A leucine lies exposed on a strand of a DUF2188 domain-containing protein from Actinomycetes, with a tyrosine nearby and an aspartate in the loop just beyond. This greasy patch and its charged surroundings are the target for a 124-residue nanobody. Every structure and every effect on binding described here is a computed best guess, and none has been measured.

The target sequence is: MTVTRTRFTERRAPCGKLRGGEHYETRDDQGLTSDQMLFDCGCKVSREEYHDGSVEHIAVRHDGRLVSHETIGEHGA

The starting binder is: QVQLQESGGGLVQAGGSLRLSCTTSGFTSDYYIMSWFRQAPGEEREFVGAINSRGDDTDYADSVKGRFTISRDNAKNTFYLQMNSLKTEDTAVYYCAKREYTLDDGRLGLHTYWGQGTQVTVSS

The predicted pose of the binder on its target:
Amino acid sequence: MTVTRTRFTERRAPCGKLRGGEHYETRDDQGLTSDQMLFDCGCKVSREEYHDGSVEHIAVRHDGRLVSHETIGEHGA
Amino acid sequence: QVQLQESGGGLVQAGGSLRLSCTTSGFTSDYYIMSWFRQAPGEEREFVGAINSRGDDTDYADSVKGRFTISRDNAKNTFYLQMNSLKTEDTAVYYCAKREYTLDDGRLGLHTYWGQGTQVTVSS
Repeated sequence: MTVTRTRFTERRAPCGKLRGGEHYETRDDQGLTSDQMLFDCGCKVSREEYHDGSVEHIAVRHDGRLVSHETIGEHGA
Repeated sequence: QVQLQESGGGLVQAGGSLRLSCTTSGFTSDYYIMSWFRQAPGEEREFVGAINSRGDDTDYADSVKGRFTISRDNAKNTFYLQMNSLKTEDTAVYYCAKREYTLDDGRLGLHTYWGQGTQVTVSS
């Protein structure tokens, strides 16, 4: 497992405001990646790769409200 | 194991002030967000405000902006909610919450931890 943490200074958060934050990227032994951005306001954006080839994107506001939830990839997986 | 404990709640007259404290303990990562939420009887839990782990970015719900301030101590293990110009509609159980990255079975996850809550009652 490989973990990379980087700081970003300005991206649009799920709440609509431009914010800095931290980006965590992990890569497991199979090469699958997980990207999580935690914005300074408390909003979260994540992208998760799964073994069936699908990719999940989730965006959540700092108040817990789900802004988007998308799955991209093969059906039936 | 992350634990959160609120204190400082009580009965206060409208127009008054109160300061809530949230003490964190347990395993702590370098990056997390501390937030305050509140819940009145029969209502959904409402976001109040947040402060990042660096202490340099805050955000507030419109209903409390200008009246409430989130801050932290120098040791970064206690967080405060200063509530001024209190109104009867501020009556609620106030919860602190911590969102942080944790390692869970070889994967990084983002987790939210909740305190037990402290009652604030604002009388007219």

Numbering runs sequentially along each chain, rather than by an antibody scheme. At the outset, the binder's Tyr31 and Ile33 in CDR1 and Tyr101 and Leu110 in CDR3 gather around that leucine, target Leu38. CDR2 faces the aspartate, target Asp40. Each trial mutates the best design so far, called the current lead.

The first trial is D30E/Y31L/R99N, and predicted binding is on par with that of the starting design, which stays the current lead. In a shifted pose, binder Leu31 rests against target Arg5 and Tyr24, giving up the tyrosine's hydrogen bond to Asp40. Binder Glu30 gains a backbone hydrogen bond with target Arg5, while Asn99 trades a bond to target Gly42 for contact with Leu38. Gains and losses may cancel.

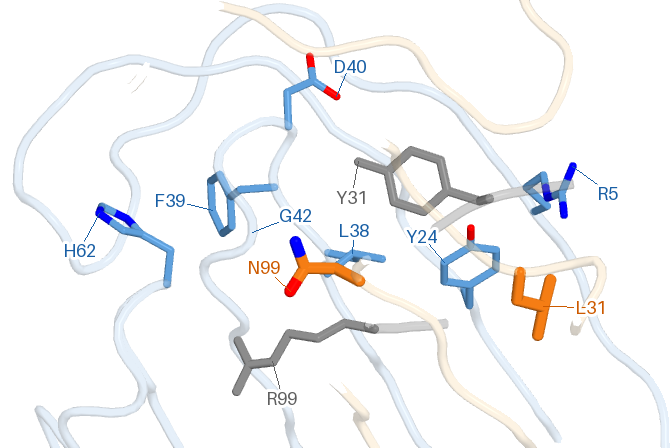
Y31L and R99N are shown near target Arg5, Tyr24, Leu38 and Asp40, with old side chains gray, new ones orange and target residues blue. Throughout, dashed lines are the polar contacts of just the one model drawn; the text counts only contacts that most of the models share.

After Y31R/I33L/G109F, the binder is expected to hold on about as tightly as the current lead, so the mutations are dropped. Binder Arg31 sits near the like charge of target Arg5, Leu33 touches only target Asp40, and Phe109 in CDR3 finds no lasting partner. These thinner contacts do not explain the tie.

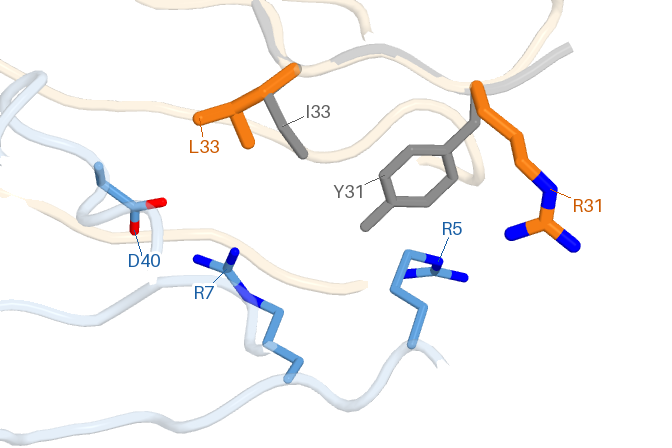
Y31R and I33L appear beside target Arg5, Arg7 and Asp40, with the old binder laid onto the new pose.

Y31R/G109R is predicted to improve binding, and this variant becomes the current lead. The cause is unclear: binder Arg31 touches target Leu38 but is close to positive Arg5, and binder Arg109 makes no consistent contact. A shift in pose may help, bringing CDR2's Asp57 and Asp59 against target Cys41 and His62. Neither mutation can take the credit alone.

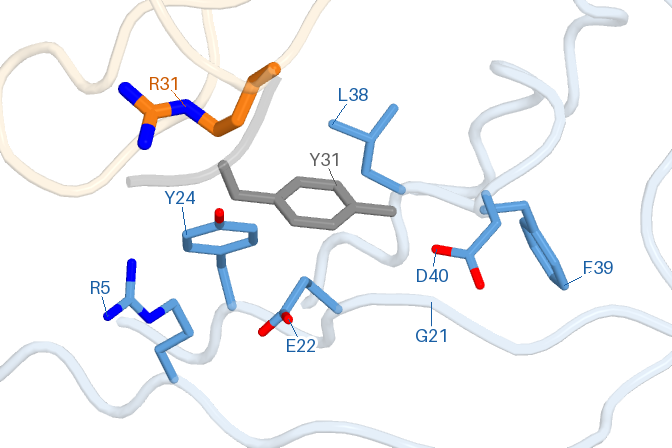
Y31R is shown among target Arg5, Glu22, Leu38 and Asp40.

With I33V/R54I, modelled binding is level with that of the current lead, which stays. Binder Val33 touches target Gly42 just as isoleucine does. In CDR2, losing Arg54 removes both a salt bridge to target Asp40 and a likely repulsion from target Arg7, perhaps an even trade.

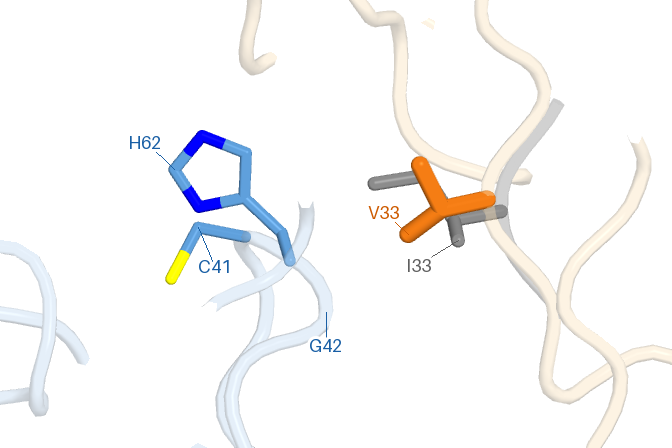
I33V appears next to target Cys41, Gly42 and His62.

After R31Y/E100D/Y101F, the binder is predicted to grip far more tightly than the current lead, and all three mutations are carried forward. The pose shifts, and the restored binder Tyr31 lies against target Glu22, Tyr24 and Leu38, with hydrogen bonds to Tyr24, Asp40 and the Leu38 backbone. Binder Phe101 covers target Tyr24, Gln36 and Leu38, where its predecessor meets Leu38 and Lys44. Binder Asp100 has no regular partner, but Asp30 gains a salt bridge to target Arg5. Two aromatic rings plausibly suit the greasy patch, though their separate contributions are unknown.

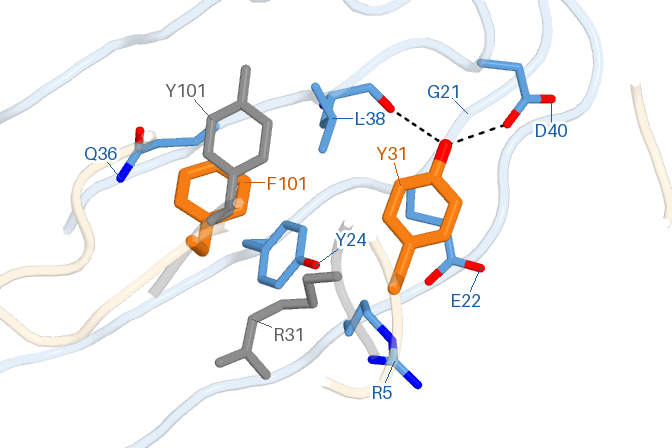
R31Y and Y101F face target Glu22, Tyr24, Gln36, Leu38 and Asp40, with the old binder laid onto the new pose.

Y31D/F101Y is expected to impair binding severely and is discarded. Binder Asp31 forms a salt bridge with target Arg5 in place of the tyrosine's whole network, and binder Tyr101 ends up at target Val3 as the pose moves. The new charge pair seems poor compensation for both positions leaving target Leu38.

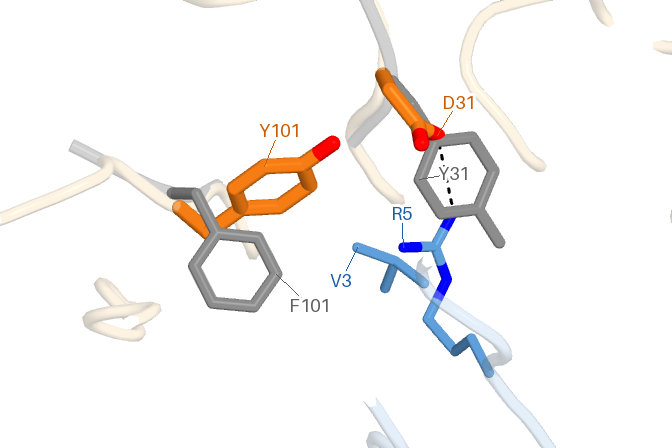
Y31D and F101Y are shown with target Val3 and Arg5, the old binder overlaid on the new pose.

Computed binding after Y31L/R54H/R107Y is far worse than that of the current lead, and the variant cannot be placed reliably on the target. The mutations remove binder Tyr31's ring and hydroxyl, along with CDR3's Arg107, which pairs with target Glu48 and leans on Tyr50. Binder Arg54 only grazes the target, making it a less likely culprit.

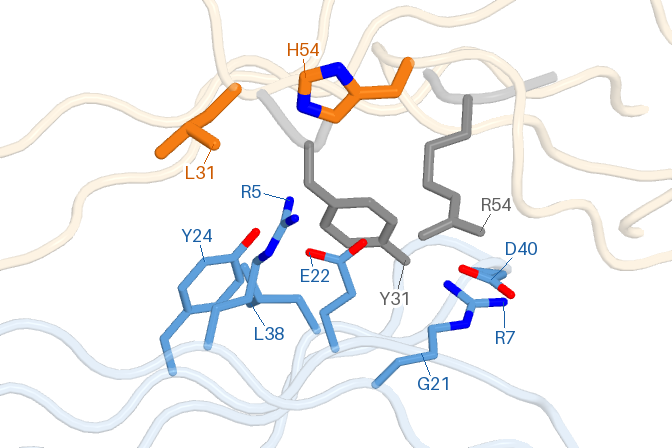
Y31L and R54H appear near target Arg7, Glu22, Leu38 and Asp40.

After Y31R/D59R/F101Q, the modelled hold is far looser than the current lead's, with no dependable pose. Binder Asp59 normally pairs with target Arg19, so reversing its charge may create repulsion, and Gln101 offers a polar group where a ring covered target Leu38. Arg31 features in an earlier lead, which cautions against blaming it alone.

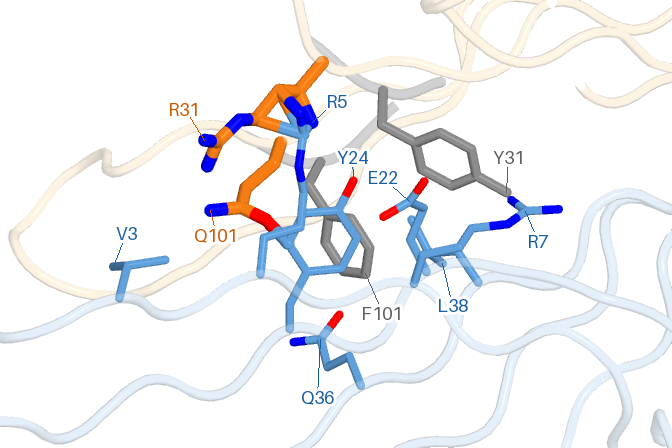
Y31R and F101Q are drawn with target Arg5, Tyr24, Gln36 and Leu38.

I33L/G55N/L110R is predicted to weaken binding greatly, leaving the binder's position uncertain. In the current lead, Ile33 and Leu110 both touch target Leu38, while Gly55 in CDR2 has no stable contact. An arginine at binder position 110 could both spoil that packing and repel target Lys44.

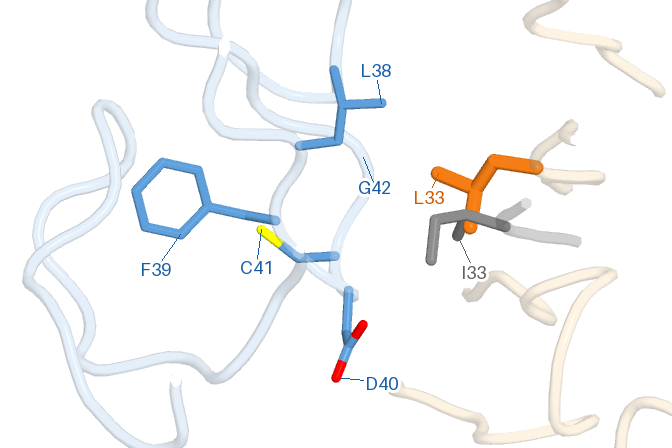
I33L is shown beside target Leu38, Asp40 and Gly42.

With Y31F/L108T, predicted binding falls far below that of the current lead. Binder Phe31 still lies on target Glu22 and Leu38, but the tyrosine's hydrogen bonds are gone. In CDR3, Thr108 keeps target Tyr24 while losing Thr26 and a backbone hydrogen bond with Gln36. Either the missing hydroxyl or the smaller side chain at 108 could be responsible.

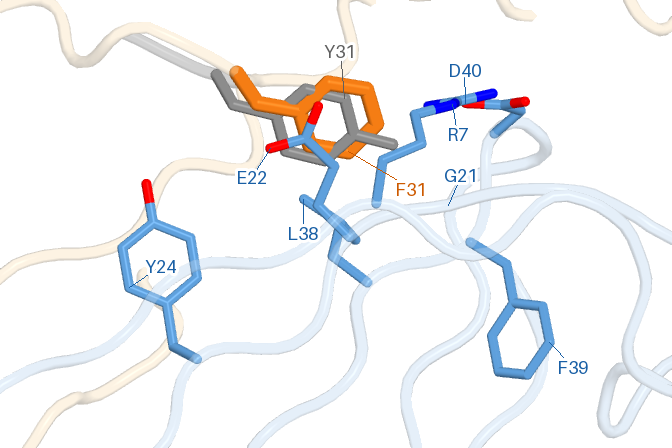
Y31F appears among target Glu22, Tyr24, Leu38 and Asp40.

After Y31F/F101Y, the binder is expected to hold far more loosely than the current lead, and no trustworthy pose emerges. In effect, one hydroxyl moves from binder position 31 to 101. Its location evidently matters in the predictions, perhaps because at 31 it can hydrogen bond to target Asp40.

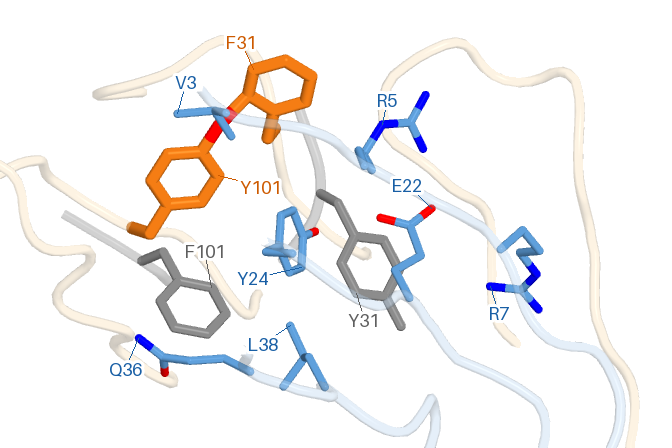
Y31F and F101Y are shown with target Glu22, Tyr24, Gln36 and Leu38.

D30T/I33K/F101I sharply impairs computed binding, and the new contacts are too uncertain to read. The binder gives up the Asp30 charge that pairs with target Arg5, as well as the ring at 101. Lys33 also brings a charge to a spot facing target Leu38, which may be costly even with Asp40 nearby.

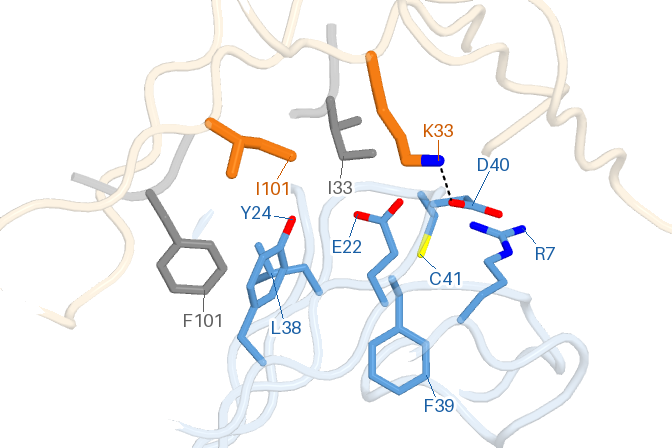
I33K and F101I appear near target Tyr24, Leu38 and Asp40.

Modelled binding after I33Y/S35W/R99S is much poorer than the current lead's, with no settled arrangement. Binder Ile33 and Ser35 lie by the target loop from Asp40 to Gly42, where two large rings may not fit. Ser99 is also probably too short to keep the arginine's hydrogen bond to the target Gly42 backbone.

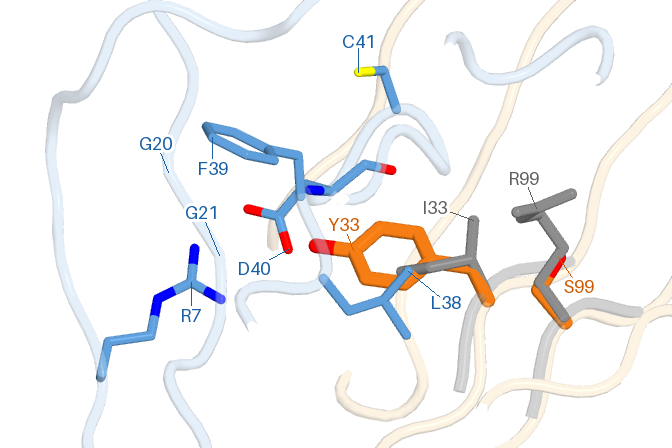
I33Y and R99S are drawn with target Leu38, Asp40 and Cys41, the variant laid onto the earlier design's pose.

After I33Y/D57I/G106I, the predicted grip is far weaker than the current lead's, and the pose is again unresolved. Removing binder Asp57 might ease repulsion from target Asp40, but no net benefit appears. Crowding by binder Tyr33 is one possible cause, and another is lost CDR3 flexibility at Gly106, which only brushes target Met1.

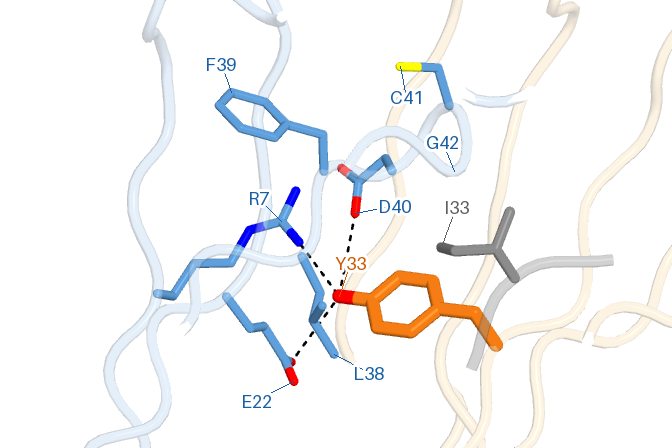
I33Y is shown against target Leu38, Asp40, Cys41 and Gly42.

F101L/L110D is expected to harm binding substantially. Binder Leu101 keeps target Tyr24 and Leu38 but misses Gln36, and binder Asp110 leaves Leu38 while forming a salt bridge with target Lys44. The pose shifts, and binder Asp30 and Tyr31 lose contacts too. Once more, a charge pair does not seem to make up for lost packing.

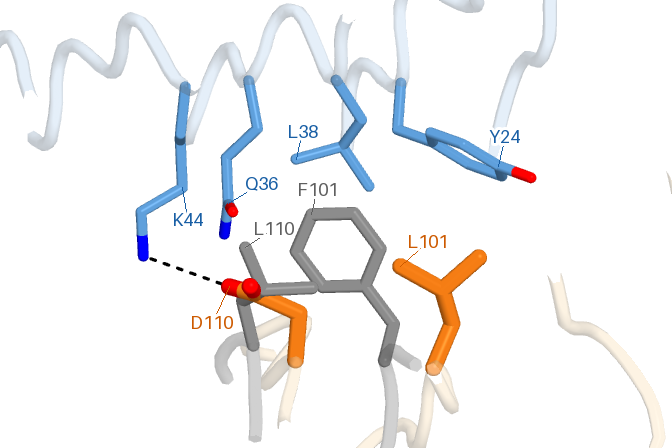
F101L and L110D face target Tyr24, Gln36, Leu38 and Lys44.

With I33V/L103I/L110S, computed binding is far worse than that of the current lead. Binder Val33 retains only target Leu38, Ser110 exchanges that leucine for a hydrogen bond to target Lys44, and Ile103 in CDR3 still meets target Met1. Valine at 33 is tolerated in an earlier trial, so suspicion leans toward Ser110, although that trial starts from a different pose.

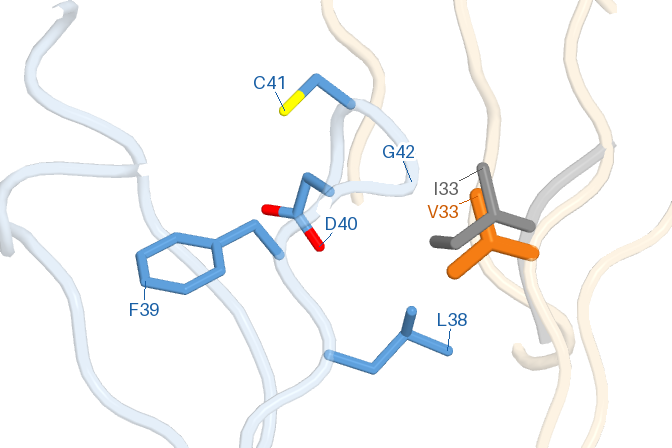
I33V appears beside target Leu38, Asp40 and Gly42.

After Y31T/D57M/F101Y, the binder is predicted to hold on much more loosely than the current lead. In a shifted pose, its Thr31 and Tyr101 hardly reach the target, and Met57 lies against target Arg7 instead of Asp40. Binder Ile33 also comes off target Leu38 and Asp40, suggesting that the central cluster has come apart.

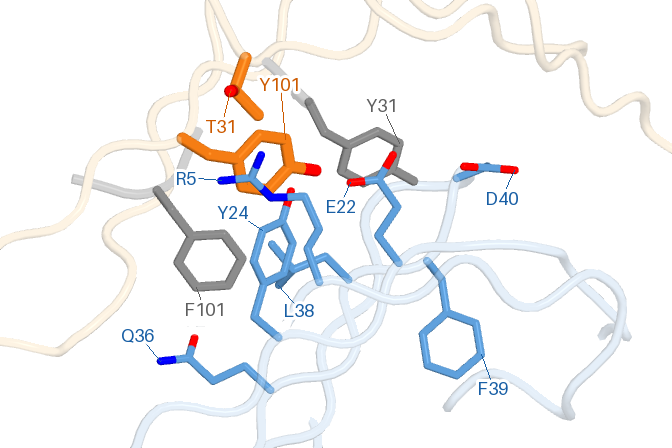
Y31T and F101Y are shown with target Arg5, Tyr24, Leu38 and Asp40.

Y31D/A50K greatly reduces modelled binding and yields no credible pose. Binder Asp31 would put a negative charge where tyrosine sits between target Glu22 and Asp40. In CDR2, a long lysine may not fit where Ala50 touches target Cys41.

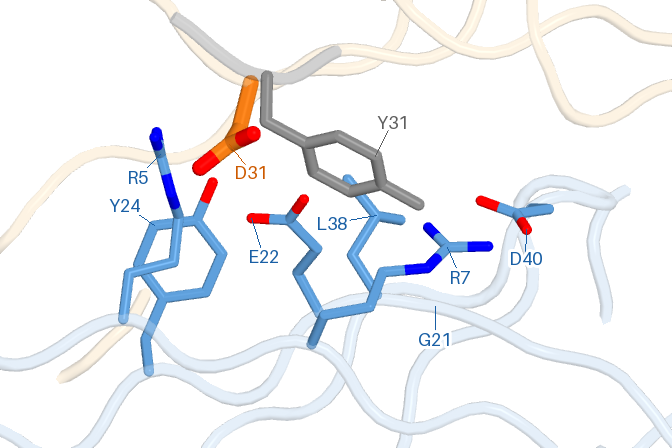
Y31D appears near target Arg5, Glu22, Leu38 and Asp40, with the variant laid onto the earlier design's pose.

The best design overall is the one from the fifth trial. It differs from the start by E100D/Y101F/G109R and is predicted to bind far better, with moderate confidence in its interface.

Its sequence is: QVQLQESGGGLVQAGGSLRLSCTTSGFTSDYYIMSWFRQAPGEEREFVGAINSRGDDTDYADSVKGRFTISRDNAKNTFYLQMNSLKTEDTAVYYCAKRDFTLDDGRLRLHTYWGQGTQVTVSS

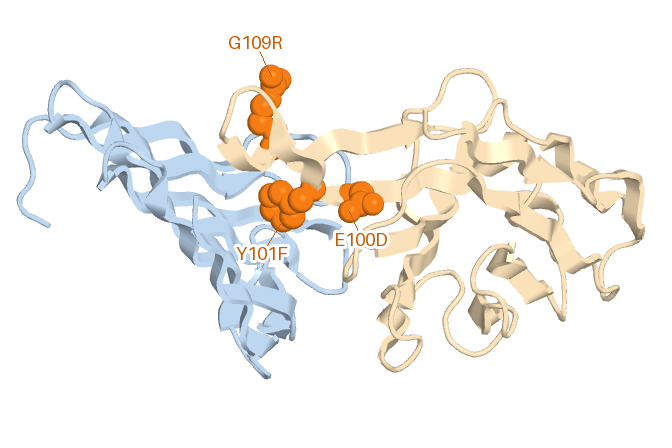
The whole final complex has the target in pale blue and the binder in pale orange, with the E100D/Y101F/G109R side chains as orange spheres.

The predictions favor a binder that surrounds target Leu38 and Tyr24 with aromatic and hydrophobic side chains. On the binder, that means tyrosine at 31, supplying both a ring and a hydrogen bond to target Asp40, with phenylalanine at 101, isoleucine at 33 and leucines at 108 and 110. Around this core, they favor complementary charges: binder Asp30, Asp59 and Arg107 opposite target Arg5, Arg19 and Glu48. Binder Asp100 and Arg109 belong to the best design, though no direct contact explains a role for either.

Because the mutations come in groups, the warnings are inferences too. Once this core is in place, the predictions argue against replacing binder Tyr31 or Phe101, putting a polar or charged residue at 110, or adding bulk at 33, 35 and 50 beside the target's Asp40 loop. Above all, they disfavor giving up packing against target Leu38 in exchange for a salt bridge.